# Editing a minibinder against an ACT domain-containing protein

The target, an ACT domain-containing protein from Opitutae (possibly one domain of it): MPLVIQLLPGEFAIARLPADAAIPDWARSTVFSATTRTTDELSILCPAVQIPPAVKHEAGWRLFKLRGPFNFTETGILSSVLDPLAFSRISILAHSTFDTDYVLVKQAQVEDAVRTLRNAEHTVERLT

The starting binder, 64 residues long: RDVTAAEVRARWPELRQIYFQRRPADGKLYAVLVGDEEFSEADRRAMREFIGPRYRVVFKRRRR

This is the structural model for those sequences.
Amino acid sequence: MPLVIQLLPGEFAIARLPADAAIPDWARSTVFSATTRTTDELSILCPAVQIPPAVKHEAGWRLFKLRGPFNFTETGILSSVLDPLAFSRISILAHSTFDTDYVLVKQAQVEDAVRTLRNAEHTVERLT
Amino acid sequence: RDVTAAEVRARWPELRQIYFQRRPADGKLYAVLVGDEEFSEADRRAMREFIGPRYRVVFKRRRR
Repeated sequence: MPLVIQLLPGEFAIARLPADAAIPDWARSTVFSATTRTTDELSILCPAVQIPPAVKHEAGWRLFKLRGPFNFTETGILSSVLDPLAFSRISILAHSTFDTDYVLVKQAQVEDAVRTLRNAEHTVERLT
Repeated sequence: RDVTAAEVRARWPELRQIYFQRRPADGKLYAVLVGDEEFSEADRRAMREFIGPRYRVVFKRRRR
């Protein structure tokens, strides 16, 4: 199913804190943030510039938003994005929300990702 | 001249996804066709013929 996919501006990073850490103030964003707590870790995905240097993180990610909303009964939405990217050996992070999915790729692979998605019948818009 | 995803879609509108990619591991061109059901041998032959010999055609069934 062809989608409209939006490449958001700016660099994102994923940070790791101890599972019992308080969610820090720098985790907030008006653009995109995600905080996941498990018994093993507190994981924070947010704009890279917000993360203190001392915090363990992996930077250099660019954020694609699938333009939703999608019904929960719709199957194959995310896989229609991830399968072409995997076929092209593009590493990803994925994050699902109530309305849609987000996919991150490393900055160095963004142009390959855009081409890959367009070659898979998707429309890619670059937001500024 | 290479066949496009739009031309394949026009011929087989029921396909769930169609993508053309160069695979990095071998540098070869692939056309990946995704359907809800297994592809019959007749459909596989027709699709390979329509797409042409430049592409390695891969058939996938959409996972639930």

The site was mostly helical, with target Pro84, Phe87 and Ala120 forming a nonpolar patch among polar neighbors. The binder's first strand lay across it, placing Tyr19 on the patch and making backbone hydrogen bonds to target Met1, Asn119 and Glu121. All structures and binding outcomes here were computed, not measured. Each mutant was made from, and compared with, the best design so far.

## Phe20Trp + Arg64Gln

Phe20Trp + Arg64Gln came out behind in the prediction and was dropped. Binder Phe20 had shared a backbone hydrogen bond with target Asn119, while Arg64 only grazed target Thr75. The mutant could not be placed reliably, leaving the cause unclear.

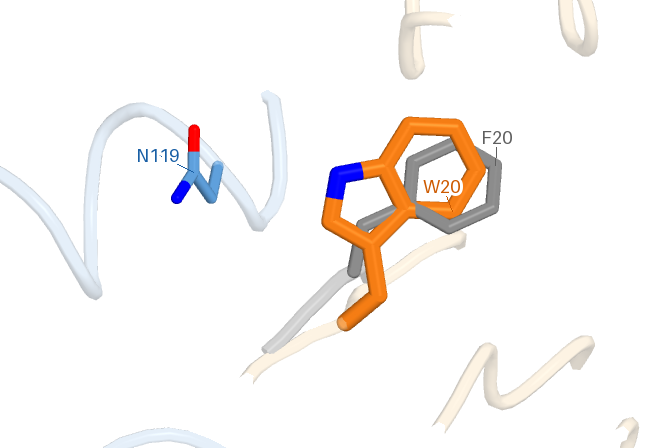
Phe20Trp beside target Asn119, with the old side chain gray, the new one orange and the target blue. Each close-up shows one of several predicted models, with close polar atoms joined by dashes; the text goes by what most predictions agree on, which may be fewer bonds.

## Arg23His + Ala25Ile

Arg23His + Ala25Ile left predicted affinity about the same and was not kept. Histidine still rested on target Phe87 and removed a positive charge near target Arg89, which isoleucine, like alanine, only brushed. Relieving that repulsion apparently offered little.

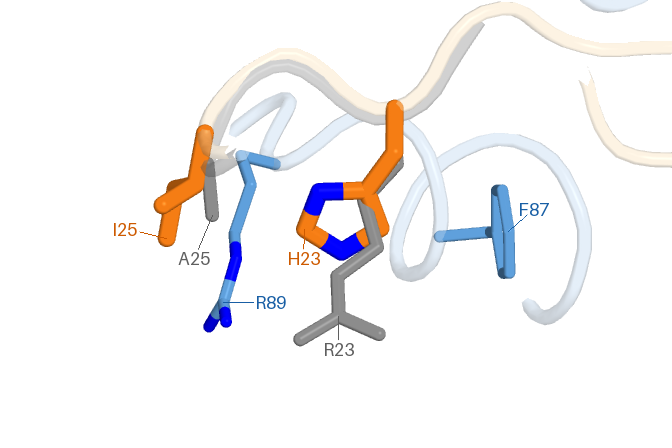
Arg23His + Ala25Ile with target Phe87 and Arg89.

## Phe20Asp + Arg64Asn

Phe20Asp + Arg64Asn was predicted to diminish binding and was discarded. No dependable pose emerged. Aspartate generally suits strands poorly and might have disturbed the backbone bond to target Asn119, but its effect was not isolated.

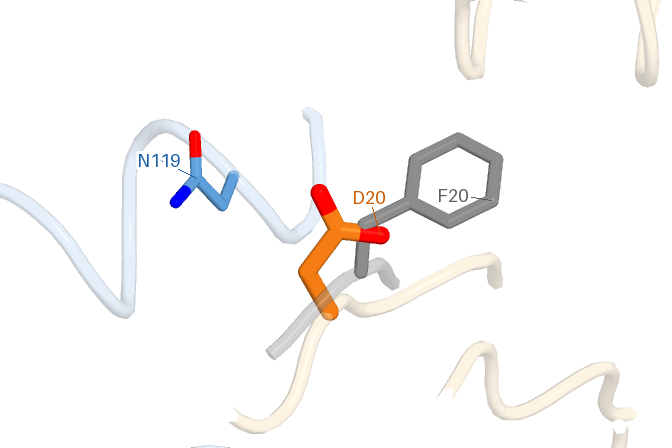
Phe20Asp laid onto the earlier design's pose, beside target Asn119.

## Arg62Lys

Arg62Lys made little difference to predicted binding, so arginine stayed. It had hydrogen-bonded from a binder loop to the backbone of target Thr75. Lysine conserved the charge, but the model was too uncertain to show whether the bond survived.

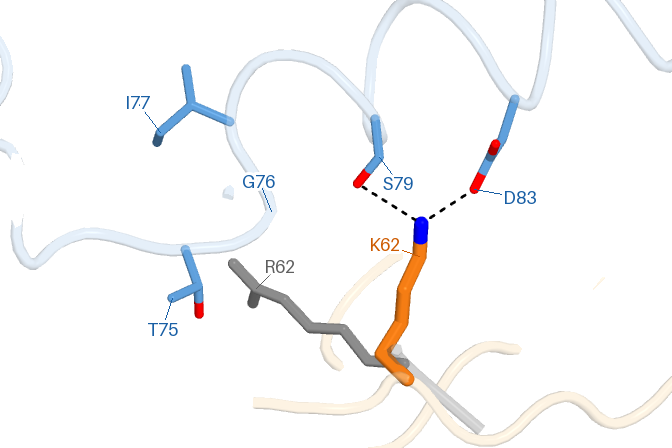
Arg62Lys near target Thr75, Gly76 and Ser79.

## Gln17Arg + Gln21Arg

Predicted affinity was lower for Gln17Arg + Gln21Arg, which was set aside. Binder Gln17 had hydrogen-bonded to target Ser80, and Gln21 to target Ser88 and Thr116. Two long, charged side chains may have fitted this helical surface poorly, though no reliable structure showed how.

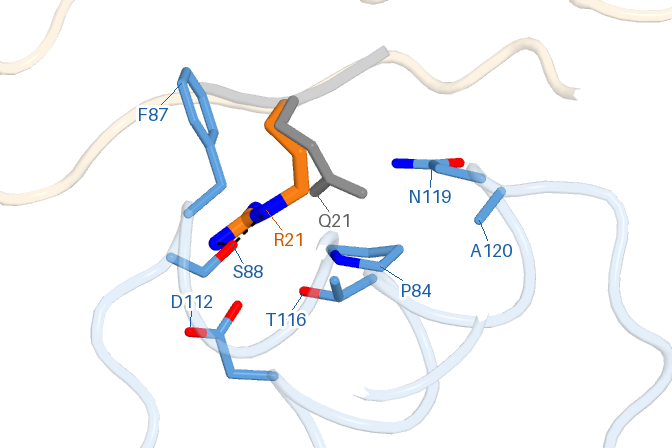
Gln21Arg among target Phe87, Ser88 and Thr116.

## Phe20Met + Arg62Gln

Phe20Met + Arg62Gln came out ahead in the prediction and became the best design so far. Binder residue 62 exchanged its bond to target Thr75 for packing on Gly76 and a hydrogen bond to Ser79. Binder Met20 only skimmed target Asn119, and Gln21 lost its contacts with target Thr116. The new loop contacts may have outweighed these losses, but neither edit could be credited alone.

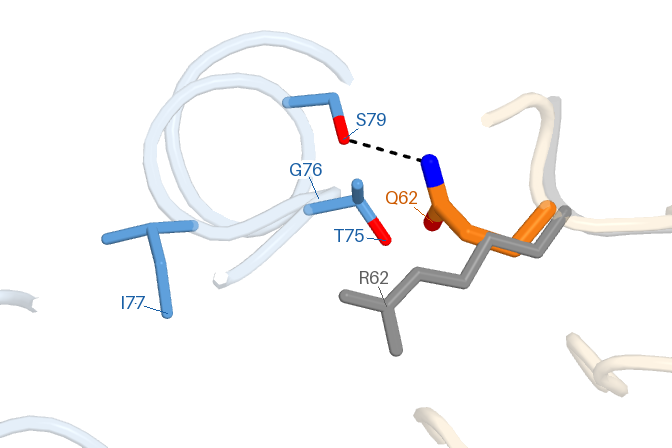
Arg62Gln with target Thr75, Gly76 and Ser79.

## Ile18Ala + Lys28Arg

Ile18Ala + Lys28Arg fell far behind in the prediction and was rejected. Binder Ile18 had packed against target Glu121, whereas Lys28, in the second strand, had no stable contact. Losing a branched, strand-favoring side chain was a plausible cause, although the mutant's pose was uncertain.

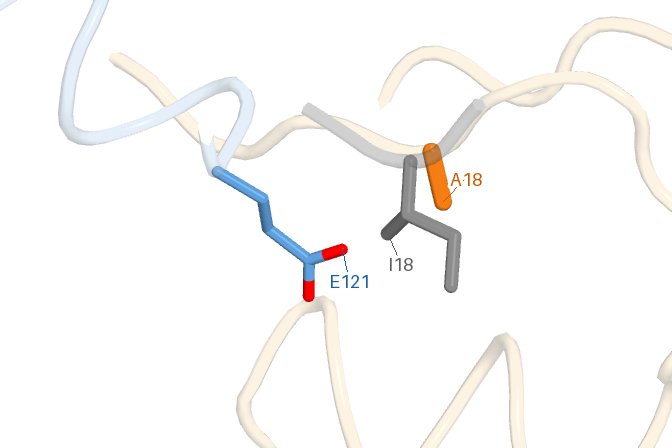
Ile18Ala beside target Glu121.

## Gln62Ile

With Gln62Ile, predicted affinity was essentially unchanged, and glutamine was retained. Isoleucine kept the packing on target Gly76 but gave up the hydrogen bond to Ser79, suggesting that this bond was dispensable.

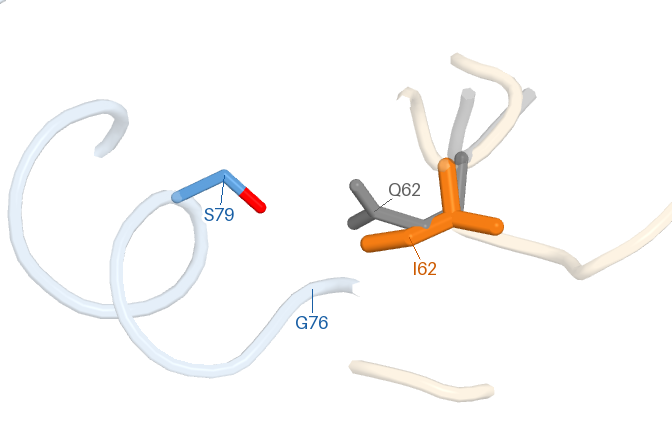
Gln62Ile with target Gly76 and Ser79.

## Gln21Leu

Gln21Leu was predicted to boost binding and was carried forward. Glutamine had lain against target Phe87 and hydrogen-bonded to Ser88 and the Pro84 backbone. Leucine instead packed against target Pro84, Phe87, Thr116 and Asn119. Nonpolar bulk probably suited this spot better than an amide, which must shed bound water to form its bonds.

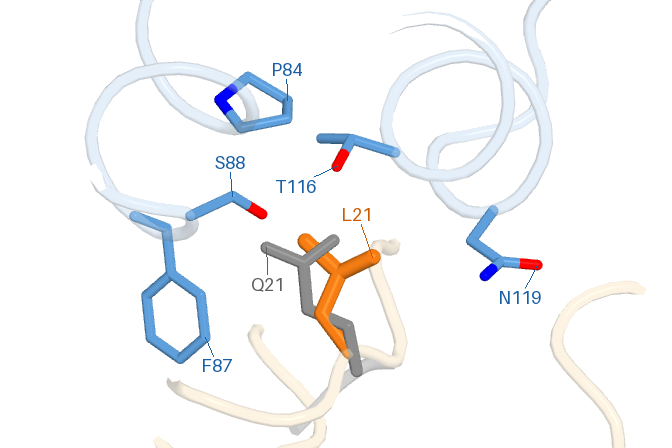
Gln21Leu among target Pro84, Phe87, Ser88, Thr116 and Asn119.

## Arg23Ala + Arg64Thr

Predicted affinity was higher with Arg23Ala + Arg64Thr, and both edits were kept. Alanine preserved arginine's packing on target Phe87, while the terminal threonine lightly touched target Thr75, where arginine had no longer made steady contact. These small differences did not explain the gain.

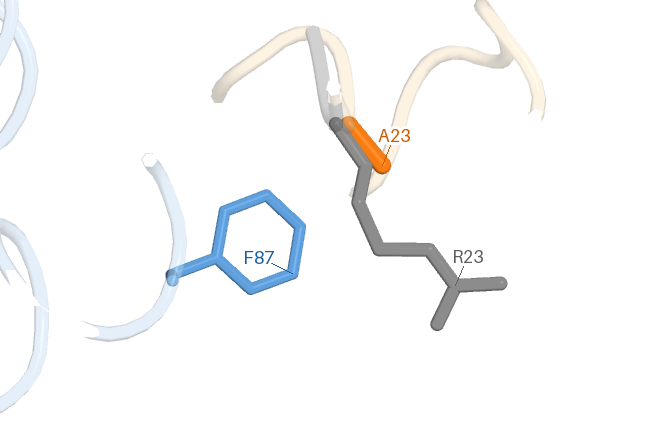
Arg23Ala beside target Phe87.

## Arg16Tyr + Ile18Lys

Arg16Tyr + Ile18Lys was predicted to diminish binding sharply and was dropped. Binder Arg16 had hydrogen-bonded to the backbones of target Met1 and Thr75, and Ile18 had rested on target Glu121. The mutant had no trustworthy pose, but a second large loss involving Ile18 hinted that this side chain mattered.

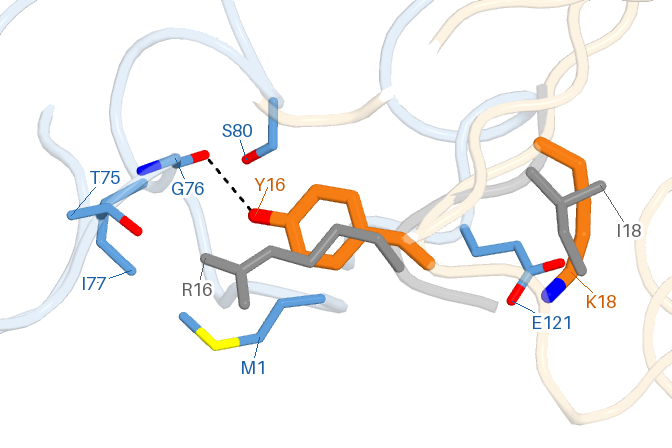
Arg16Tyr + Ile18Lys with target Met1, Thr75 and Glu121.

## Gln17Arg

Gln17Arg alone came out far behind in the prediction and was not adopted. Arginine still packed on target Ser80, moved the hydrogen bond from that residue's backbone to Ser79's, and formed a salt bridge with Asp83, which binder Tyr19 now also touched. These seemingly favorable contacts did not account for the loss.

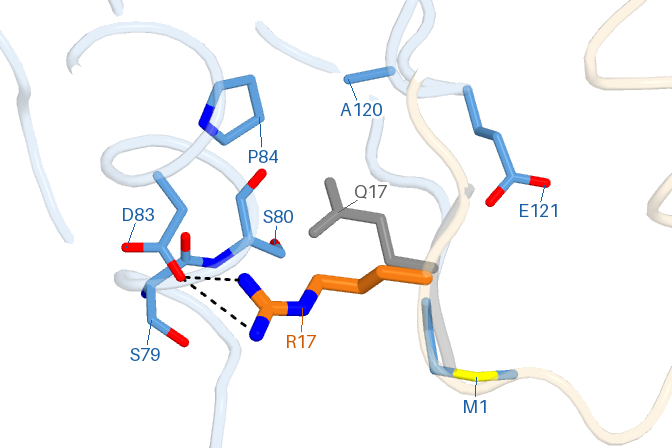
Gln17Arg near target Ser79, Ser80 and Asp83.

## Leu21Met + Arg22His

Leu21Met + Arg22His had lower predicted affinity and was discarded. Methionine retained most of leucine's contacts but lost target Pro84, while binder residue 22 still hardly reached target Phe87. Binder Gln62 regained its bond to target Ser79. Leucine's branched shape may have fitted better, though histidine could also have contributed.

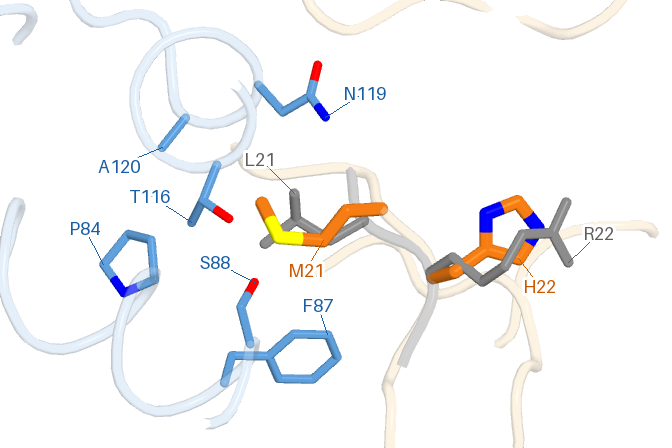
Leu21Met + Arg22His with target Pro84, Phe87, Thr116 and Asn119.

## Tyr19Leu + Gln62Glu

Predicted affinity was far lower for Tyr19Leu + Gln62Glu, so neither edit stayed. Leucine still reached the nonpolar patch and added target Asn119, but binder Leu21 lost target Pro84 and Thr116, and binder Pro24 lost target Arg89. Glutamate gave up glutamine's now faint contact with target Gly76. The tyrosine ring may have helped seat the whole strand.

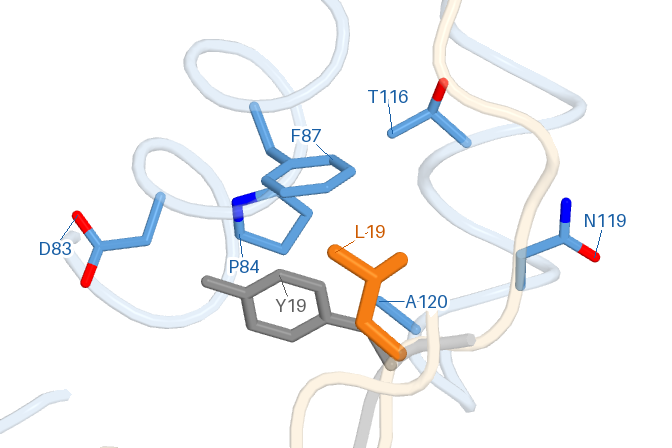
Tyr19Leu among target Pro84, Phe87, Asn119 and Ala120.

## Gln17Tyr + Tyr30Phe

The prediction put Gln17Tyr + Tyr30Phe far behind, and the pair was rejected. Binder Gln17 had engaged target Ser80, and Tyr30 had leaned on target Phe87 from the second strand. Without a credible pose, the added ring and the deleted hydroxyl could not be judged separately.

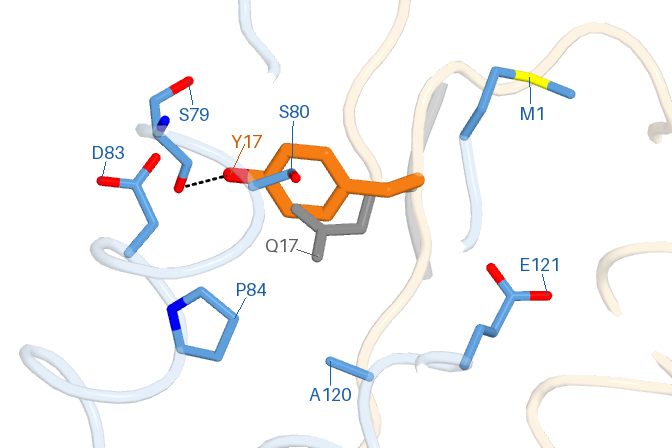
Gln17Tyr near target Ser79, Ser80 and Asp83.

## Tyr30His

Tyr30His came out roughly level in the prediction, and tyrosine remained. Histidine packed against target Phe87 as tyrosine had, suggesting that a smaller polar ring could serve here.

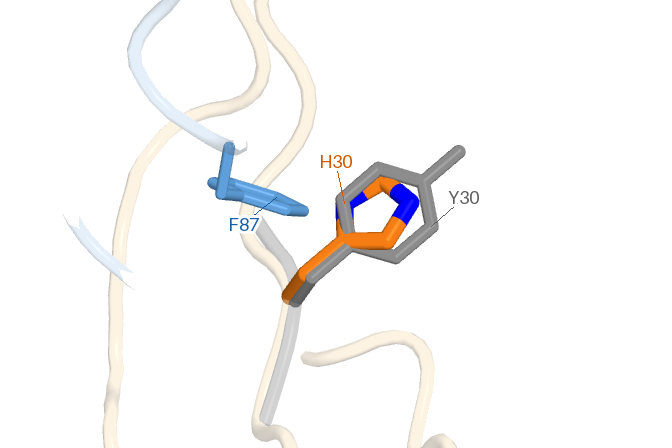
Tyr30His beside target Phe87.

## Gln17Tyr + Gln62Tyr

Gln17Tyr + Gln62Tyr was predicted to boost binding and was kept. Binder Tyr17 lost glutamine's bond to target Ser80 but spread across Ser79, Ser80 and Asp83, hydrogen-bonding to the aspartate, which binder Tyr19 also reached. Where glutamine had only grazed target Gly76, binder Tyr62 covered target Thr75 and Gly76 and bonded to the glycine backbone. Hydroxyl-bearing rings plausibly suited these small polar residues. Since Gln17Tyr had fared badly alongside Tyr30Phe, the accompanying edit evidently mattered.

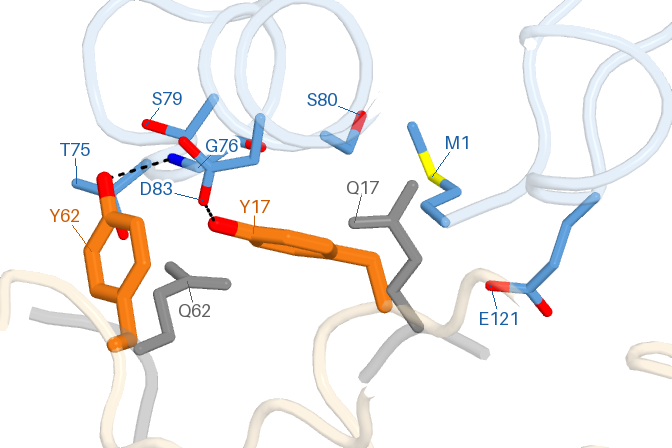
Gln17Tyr + Gln62Tyr with target Thr75, Gly76, Ser79, Ser80 and Asp83.

## Gln17Tyr + Phe20Met + Gln21Leu + Arg23Ala + Arg62Tyr + Arg64Thr

The best design overall carried these edits, had a confidently modelled interface and came out far ahead of the start in the prediction.

Its sequence: RDVTAAEVRARWPELRYIYMLRAPADGKLYAVLVGDEEFSEADRRAMREFIGPRYRVVFKRYRT

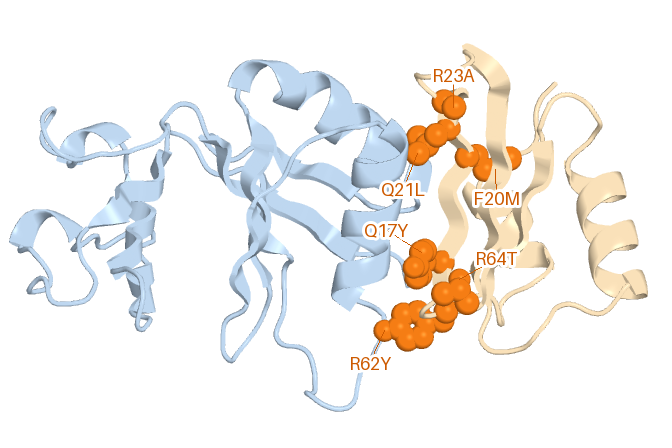
The final complex, with the target pale blue, the binder pale orange and side chains differing from the start as orange spheres.

The predictions favored a binder strand whose backbone bonded to target Met1, Glu121 and Asn119 at positions 16, 18 and 20, with binder Arg9 forming a salt bridge to Glu121. Over target Pro84 and Phe87, they favored aromatic Tyr19 and, most directly, branched, nonpolar Leu21. Alanine sufficed at binder position 23, and tyrosine or histidine at 30. Paired tyrosines at 17 and 62 added packing and hydrogen bonds along the site's polar edge.

The clearest edit to avoid was arginine at binder position 17, despite its salt bridge. Replacing Ile18 or Tyr19, or putting tryptophan or aspartate at 20, was also disfavored, although that evidence came only from paired edits.